The target was a VRR-NUC domain-containing protein from Bacillota.

Target sequence (residues cited without a prefix): MRERDVESYLKTNIERIGGMCLKFVSPGKSGVPDRICLLPNGRQFFVELKAPGKKLTALQRKVKKQFMQLGHTVFVADCKKEVDEIIDYVTGRWPE

Starting antibody Fv (heavy chain H:, light chain L:, each numbered sequentially): VH: QVQLQQSGPRLVRPSQTLSLTCAISGDSITAGSNAWSWIRQSPSRGLEWLGRTYPDYRWVNDYAVSVKSRITVNPDTSRNQFTLQLNSVTPEDTALYYCARSTVATGKIDIWGQGTLVTVSS VL: QSALTQPASVSGSPGQSITISCTGTSSDVDDYYGFSWYQQHPDKAPKVLLYEDSKRPSGVSSRFSGSKSGNTASLTISGLQAEDQADYHCSSETDNDELVFGGGTKLTVL

In silico complex, binder last:
Amino acid sequence: MRERDVESYLKTNIERIGGMCLKFVSPGKSGVPDRICLLPNGRQFFVELKAPGKKLTALQRKVKKQFMQLGHTVFVADCKKEVDEIIDYVTGRWPE
Amino acid sequence: QVQLQQSGPRLVRPSQTLSLTCAISGDSITAGSNAWSWIRQSPSRGLEWLGRTYPDYRWVNDYAVSVKSRITVNPDTSRNQFTLQLNSVTPEDTALYYCARSTVATGKIDIWGQGTLVTVSS
Amino acid sequence: QSALTQPASVSGSPGQSITISCTGTSSDVDDYYGFSWYQQHPDKAPKVLLYEDSKRPSGVSSRFSGSKSGNTASLTISGLQAEDQADYHCSSETDNDELVFGGGTKLTVL
């Protein structure tokens, strides 16, 4: 399974729940998440996609913490199971 | 008025597990951007950050390398508290233990518990 | 053993300014970020004075100021007062998501 397979799965599942999953690009800032997801009622979050077994770089972790400081969630997913967990979280089905 | 109340045994024998609890009042353990930390202090080592847990979309744990193989920090959302477990203690783990609230992004530690002096001795 | 080096002690007279340094032991200046400073009186928990190198929380006197240059953070206390006699600790976050403390500095007000 490649990163693009995980990315396509994310996009499909976000669209299935009525959202948009857009490529996020910031030319002036390195380490930003790959995707911004928009849901009904003004909800938004970001997703960083990784190839299976790959972890965030130090820069990506710093940027994620900066986003969290501002009240924005950055999910990380390296497989379809983790995408399913994101969907469960944003639809209110996330287990504790 | 956010307050942190510590509890747990003050004497632990070598090779056992040190367990402490920190109860949170005036704030929610799931409130965004806060991390829930354990720090200890001894004359020989000064202040030593041990680890933290914080609510992202899943609970994240960060642990100091010096204790990473022995430490667990667990949140308890139903009781609005978090715990420290430190396995296989030795007399070198004798210290004043603090729980604390910190900011994930900056590391600022703005609320401290009252401290618990834990002695590891036979 | 501390990743951050502070002088063991400093002293000053009432009304003077003093500066306490805190230096990361790594050669890479990006290994430490977001320096914070804490004041600790005997038998009390530490209290935050500064974070993000120079920001003061609400309720902290403007007599406390901070700066950073490379891997060295500085805490300056102006208009030194008797109640400033305490231990002072710096901390920073590392690239490995660890928070580290300096060894502490005992300030004596003479």

All structures and changes in binding described here were computed, and none was confirmed by measurement.

## Step 1: H:Arg52 and H:Tyr57

H:p.Arg52Tyr with H:p.Tyr57Ile was predicted to be deleterious relative to the starting design. Within CDR-H2, H:Arg52 had sat near the like-charged Lys65, while H:Tyr57 had rested against Phe75 and Tyr89 and hydrogen-bonded to the Val76 backbone. The variant could not be placed reliably on the target. Losing the tyrosine may have outweighed any relief from charge repulsion.

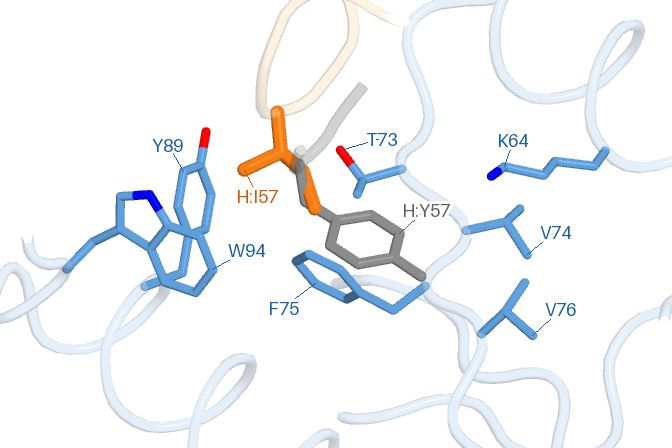
H:p.Tyr57Ile near Phe75, Val76 and Tyr89, with the old side chain gray, the new one orange and target residues blue. Here and below, any dashes link polar atoms that lie close in one sampled model; the discussion ignores those that don't recur across predictions.

## Step 2: H:Tyr57 and L:Tyr33

Pairing H:p.Tyr57Glu with L:p.Tyr33Arg was predicted to be strongly deleterious. No dependable binding geometry emerged. Glutamate plausibly suited the aromatic Phe75/Tyr89 patch poorly, and arginine put a positive charge in CDR-L1 where L:Tyr33 had leaned on Lys62. Either could have contributed.

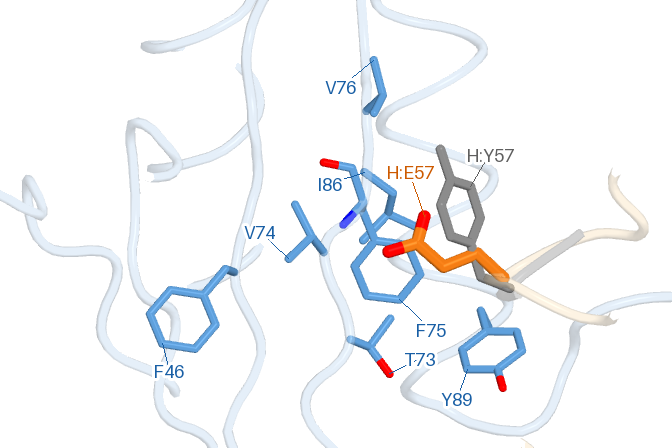
H:p.Tyr57Glu overlaid on the earlier pose, with Phe75, Val76 and Tyr89.

## Step 3: H:Arg52 and H:Tyr54

For H:p.Arg52Gln plus H:p.Tyr54Asp, the prediction was strongly deleterious. Glutamine removed the positive charge near Lys65, but aspartate replaced the CDR-H2 ring that had covered Met68. The modelled complex was uncertain, though a carboxylate would be a poor partner for methionine's nonpolar side chain.

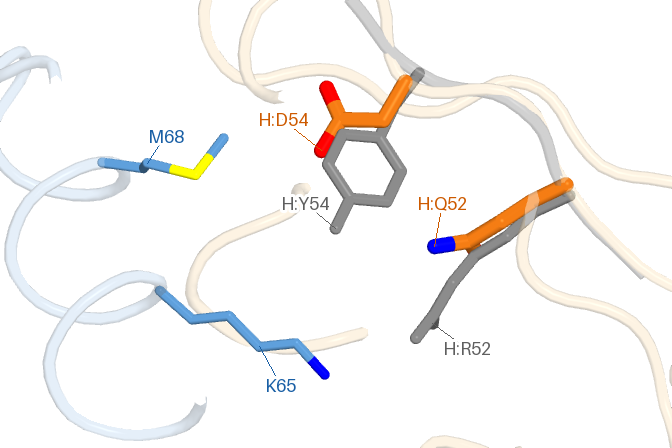
H:p.Tyr54Asp and H:p.Arg52Gln overlaid on the earlier pose, beside Lys65 and Met68.

## Step 4: H:Asp56

On its own, H:p.Asp56Trp was predicted to be strongly deleterious. This CDR-H2 aspartate had formed a salt bridge with Lys64 and lain against Met68. Tryptophan could not supply the charge and may have been too bulky, and the variant had no convincing placement.

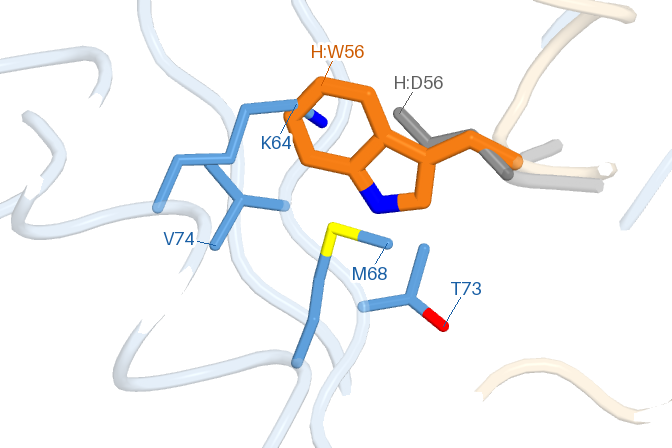
H:p.Asp56Trp superimposed on the earlier pose, with Lys64 and Met68.

## Step 5: H:Gly32

The CDR-H1 mutation H:p.Gly32Arg was predicted to be beneficial. Glycine had made no consistent target contact, whereas arginine hydrogen-bonded to Thr73 in a target loop. Its length probably let it reach a partner that had gone unused. This became the best design so far, and subsequent variants were built on it.

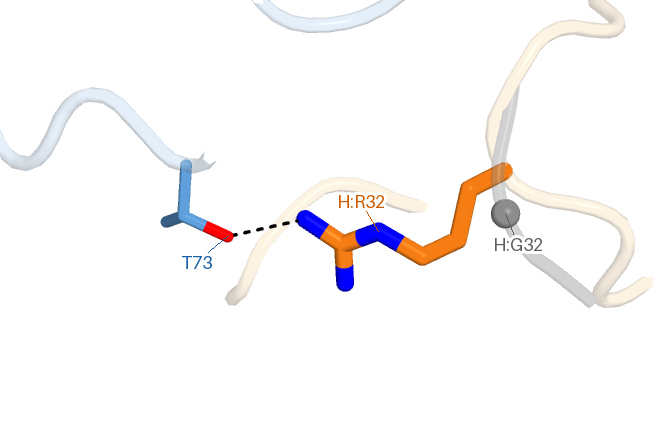
H:p.Gly32Arg and the target's Thr73.

## Step 6: H:Asp56

Against that design, H:p.Asp56Leu was predicted to be strongly deleterious. Leucine resembles aspartate in shape and might have suited Met68, but it could not pair with Lys64, and its complex was not modelled confidently. This suggested that the position needed polarity or charge, beyond simply a modest size.

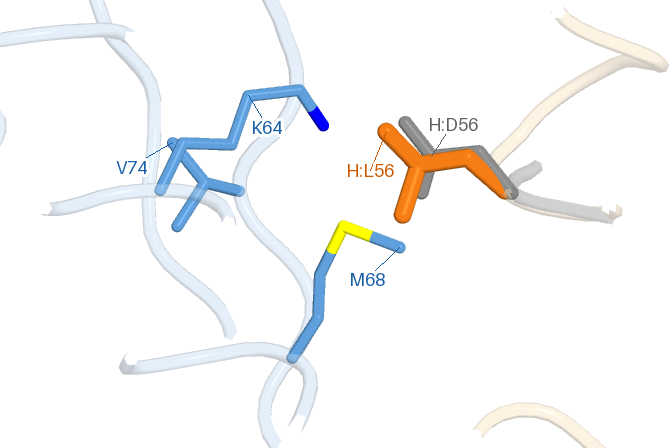
H:p.Asp56Leu overlaid on the earlier pose, among Lys64, Met68 and Val74.

## Step 7: H:Asp56 and H:Tyr57

Together, H:p.Asp56Val and H:p.Tyr57Val were predicted to be strongly deleterious. The valines removed both the charge that had engaged Lys64 and the ring that had met Phe75 and Tyr89. No reliable pose remained, and the step could not separate the two costs.

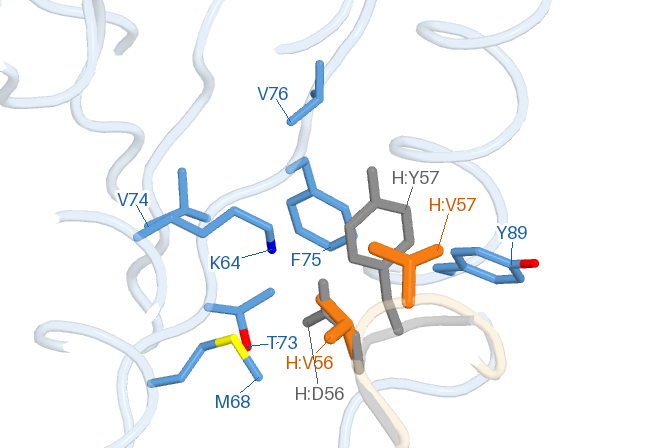
H:p.Asp56Val and H:p.Tyr57Val placed on the earlier pose, with Lys64, Met68, Phe75 and Tyr89.

## Step 8: H:Arg58 and L:Tyr32

Combining H:p.Arg58Lys with L:p.Tyr32Gln was predicted to be neutral. In CDR-H2, lysine preserved the salt bridge to Glu85. In CDR-L1, glutamine traded tyrosine's packing against Leu59 and Lys62 for a hydrogen bond to Gln66, while L:Asp30 and L:Asp95 gained salt bridges to Lys62. Gains and losses apparently balanced, and neither mutation was carried forward.

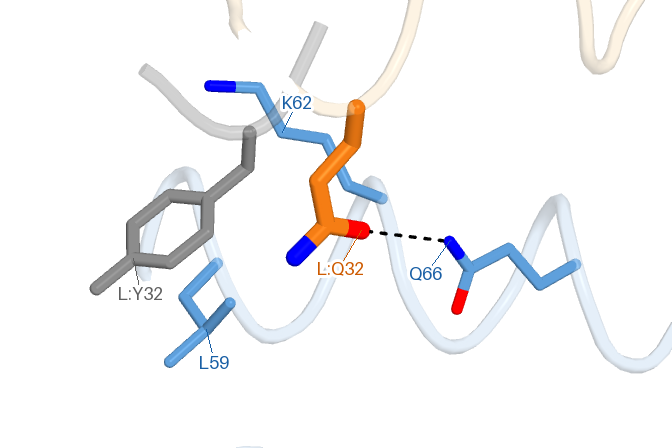
L:p.Tyr32Gln with Leu59, Lys62 and Gln66.

## Step 9: H:Arg32 and H:Asp56

The double mutation H:p.Arg32Ser and H:p.Asp56Ser was predicted to be deleterious. H:Ser32 lacked the Thr73 hydrogen bond, and H:Ser56 left Lys64 and Met68, only grazing Phe75 and Tyr89. The binder shifted: H:Tyr57 picked up Glu82, Glu85 and Ile86, but H:Tyr54, H:Val104 and L:Tyr32 lost their packing against Met68, Lys65 and Lys62, respectively. One or both replaced residues had probably helped set the orientation.

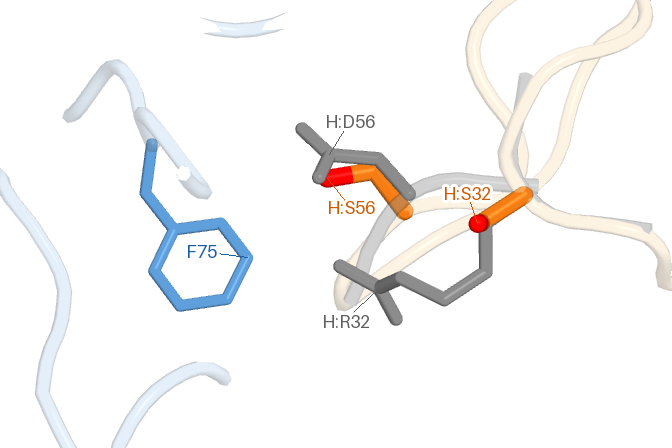
H:p.Asp56Ser and H:p.Arg32Ser with Phe75, the old binder overlaid on the new pose.

## Step 10: L:Asp97

In CDR-L3, L:p.Asp97Glu was predicted to be deleterious. Glutamate kept the packing against Arg61 and the salt bridges to Arg61 and Lys65, so its own contacts did not explain the result. Elsewhere, L:Tyr32 came away from Lys62, perhaps an indirect effect of the longer side chain.

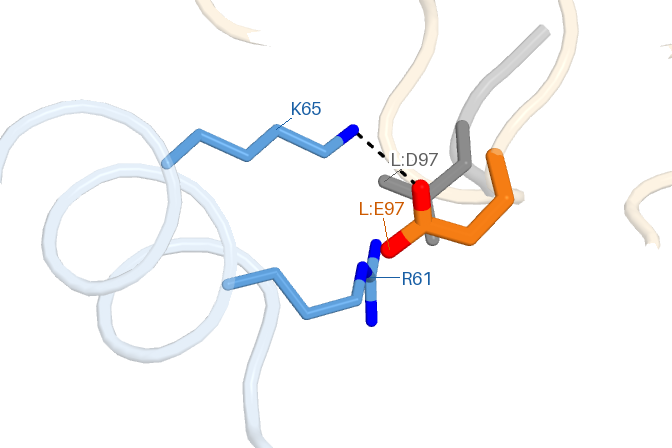
L:p.Asp97Glu beside Arg61 and Lys65.

## Step 11: H:Asp56

A deleterious effect was predicted for H:p.Asp56Glu. The Lys64 salt bridge survived, but the binder moved, and both this residue and H:Tyr54 lost their packing against Met68. H:Arg58 also parted from Glu85, and H:Val104 from Lys65. New packing of H:Arg32 against Trp94 and Pro95, and of H:Tyr57 against Glu85, evidently did not compensate. Length seemed to matter here alongside charge.

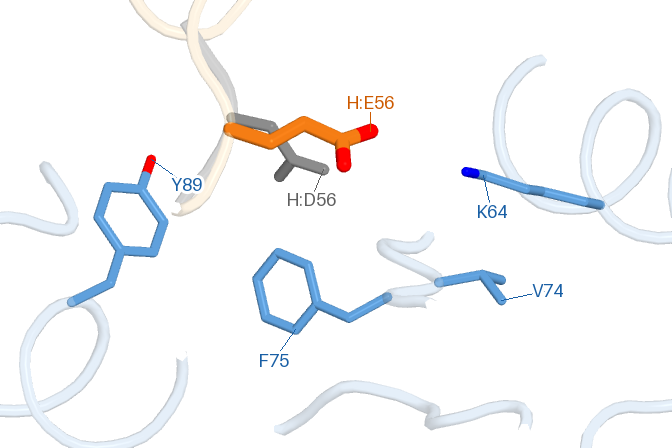
H:p.Asp56Glu with Lys64, Val74, Phe75 and Tyr89, the old binder overlaid on the new pose.

## Step 12: H:Tyr54 and H:Thr106

H:p.Tyr54Asp with H:p.Thr106Ala was predicted to be strongly deleterious. The variant had no trustworthy pose. Because H:Thr106 in CDR-H3 had made no lasting contact, losing the ring against Met68 was the likelier cause. That agreed with step 3, although H:p.Tyr54Asp was never tested alone.

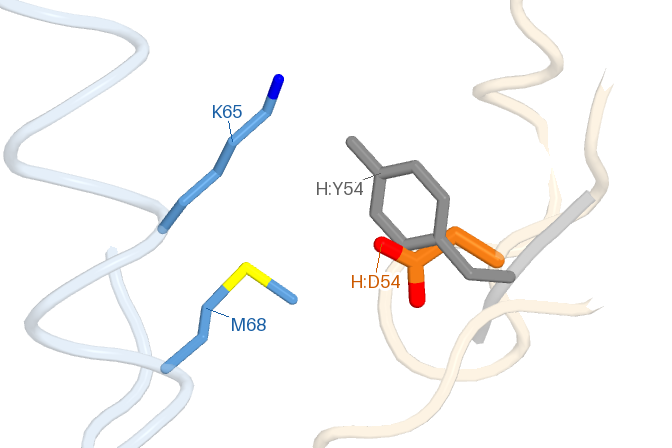
H:p.Tyr54Asp superimposed on the earlier pose, near Lys65 and Met68.

## Step 13: H:Tyr57

By itself, H:p.Tyr57Val was predicted to be strongly deleterious. Valine offered neither a broad ring for Phe75 and Tyr89 nor a hydroxyl for the Val76 backbone, and the binding geometry became uncertain. This isolated the importance of the tyrosine, which earlier steps had changed only in pairs.

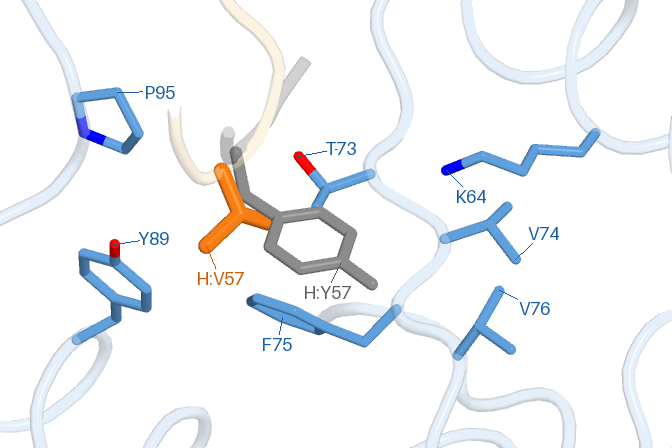
H:p.Tyr57Val with Phe75, Val76 and Tyr89.

## Step 14: H:Val104

The prediction for H:p.Val104Glu in CDR-H3 was strongly deleterious. Valine had nestled against Lys65, so an acid might have looked complementary, yet the variant found no confident placement. Valine probably engaged the hydrocarbon stem of the lysine, where burying a carboxylate would be costly.

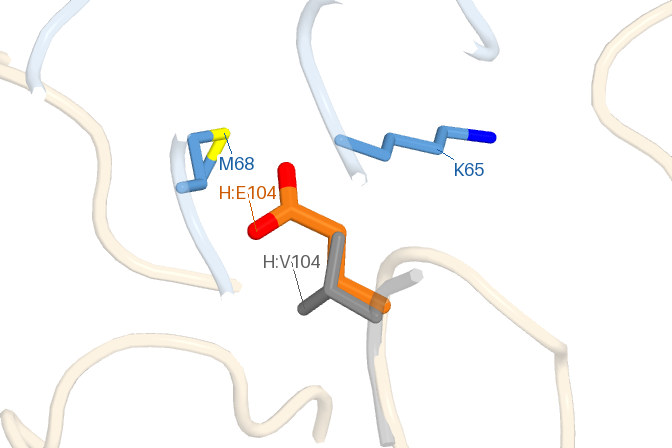
H:p.Val104Glu overlaid on the earlier pose, beside Lys65 and Met68.

## Step 15: H:Ala105 and H:Thr106

Introducing H:p.Ala105Glu and H:p.Thr106Glu was predicted to be strongly deleterious. H:Glu105 kept alanine's contacts with Lys65 and Gln69 and added packing and a hydrogen bond with Gln66. H:Glu106, like the threonine, had no stable partner, and L:Tyr32 lost its packing against Lys62. These contacts did not account for so large a penalty. Partial burial of a charge or repulsion between adjacent acids may have contributed.

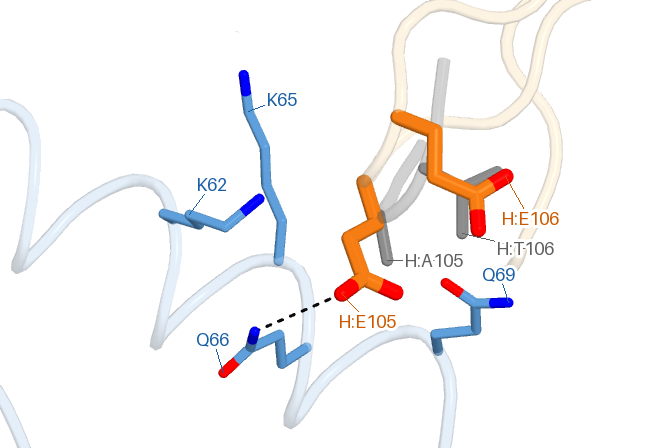
H:p.Ala105Glu and H:p.Thr106Glu with Lys62, Lys65, Gln66 and Gln69.

## Step 16: H:Tyr57 and L:Asp95

H:p.Tyr57Arg plus L:p.Asp95Glu was predicted to be strongly deleterious. In CDR-L3, L:Asp95 had touched Ala58 and made a backbone hydrogen bond with Arg61. With no reliable model, its share was unclear, but removing H:Tyr57 from Phe75 and Tyr89 may have been enough, as in step 13.

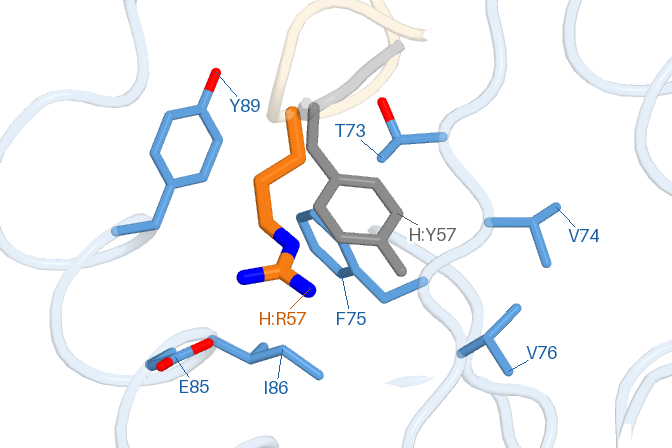
H:p.Tyr57Arg among Phe75, Val76, Glu85 and Tyr89.

## Step 17: H:Arg32

The single mutation H:p.Arg32His was predicted to be deleterious. Histidine lost the Thr73 hydrogen bond and found no steady replacement. Like glycine and serine, it presumably lacked arginine's reach.

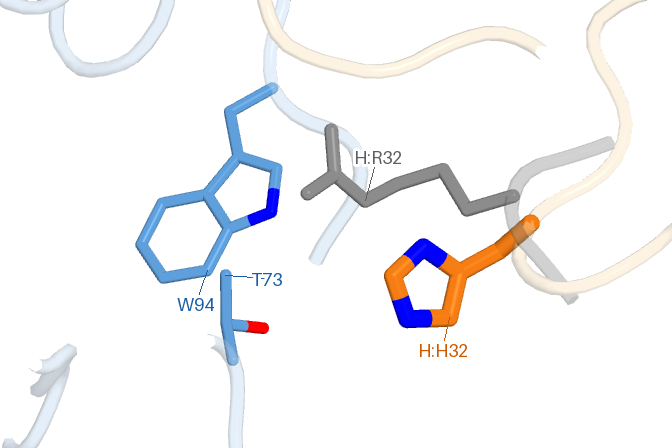
H:p.Arg32His with Thr73 and Trp94, the old binder overlaid on the new pose.

## Step 18: L:Asp31 and L:Asn96

Together, L:p.Asp31Arg and L:p.Asn96Asp were predicted to be beneficial, and both were kept. In CDR-L1, L:Asp31 had lacked a consistent contact, and L:Arg31 only brushed Ala58. In CDR-L3, L:Asp96 skimmed Arg61 just as the asparagine had. Direct contacts therefore explained little. Longer-range attraction between L:Asp96 and the basic helix was one possibility, but neither mutation was tested alone.

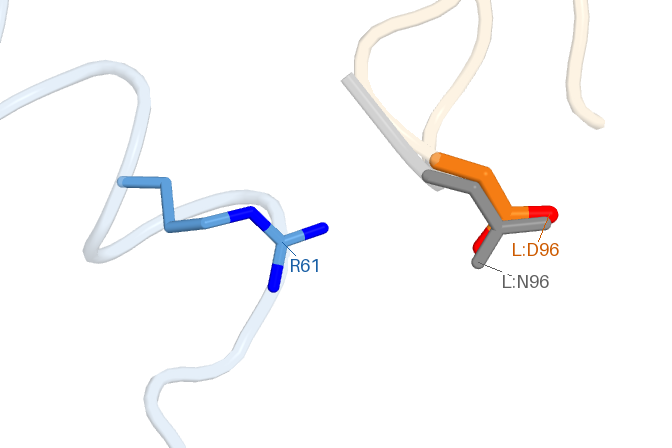
L:p.Asn96Asp near Arg61.

## The final design and what the predictions favored

The best design overall came from step 18 and carried H:p.Gly32Arg, L:p.Asp31Arg and L:p.Asn96Asp. Relative to the start, the combination was predicted to be strongly beneficial, and its interface was modelled with confidence.

Final sequence: VH: QVQLQQSGPRLVRPSQTLSLTCAISGDSITARSNAWSWIRQSPSRGLEWLGRTYPDYRWVNDYAVSVKSRITVNPDTSRNQFTLQLNSVTPEDTALYYCARSTVATGKIDIWGQGTLVTVSS VL: QSALTQPASVSGSPGQSITISCTGTSSDVDRYYGFSWYQQHPDKAPKVLLYEDSKRPSGVSSRFSGSKSGNTASLTISGLQAEDQADYHCSSETDDDELVFGGGTKLTVL

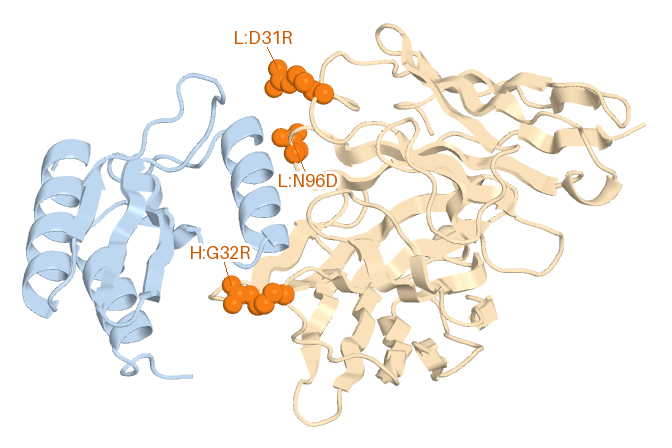
The whole final complex, with the target pale blue, the binder pale orange and side chains that differ from the start as orange spheres.

The predictions favored a binder anchored by CDR-H2: H:Tyr57 against Phe75, Tyr89 and the Val76 backbone, the short acid H:Asp56 paired with Lys64, and probably the ring of H:Tyr54 over Met68. Either arginine or lysine at H:58 could pair with Glu85, while only arginine, of the residues tried at H:32, bonded to Thr73.

Along the basic helix bearing Arg61, Lys62 and Lys65, the favored design combined compact nonpolar residues, H:Val104 and H:Ala105, with light-chain salt bridges from L:Glu93 and L:Asp97. L:Tyr32 and L:Tyr33 added packing, although the former appeared replaceable by glutamine in the one pairing tried.

The predictions argued against removing the CDR-H2 tyrosines, making H:Asp56 hydrophobic, lengthening H:Asp56 or L:Asp97 to glutamate, or adding acids to CDR-H3 merely because target lysines lay nearby.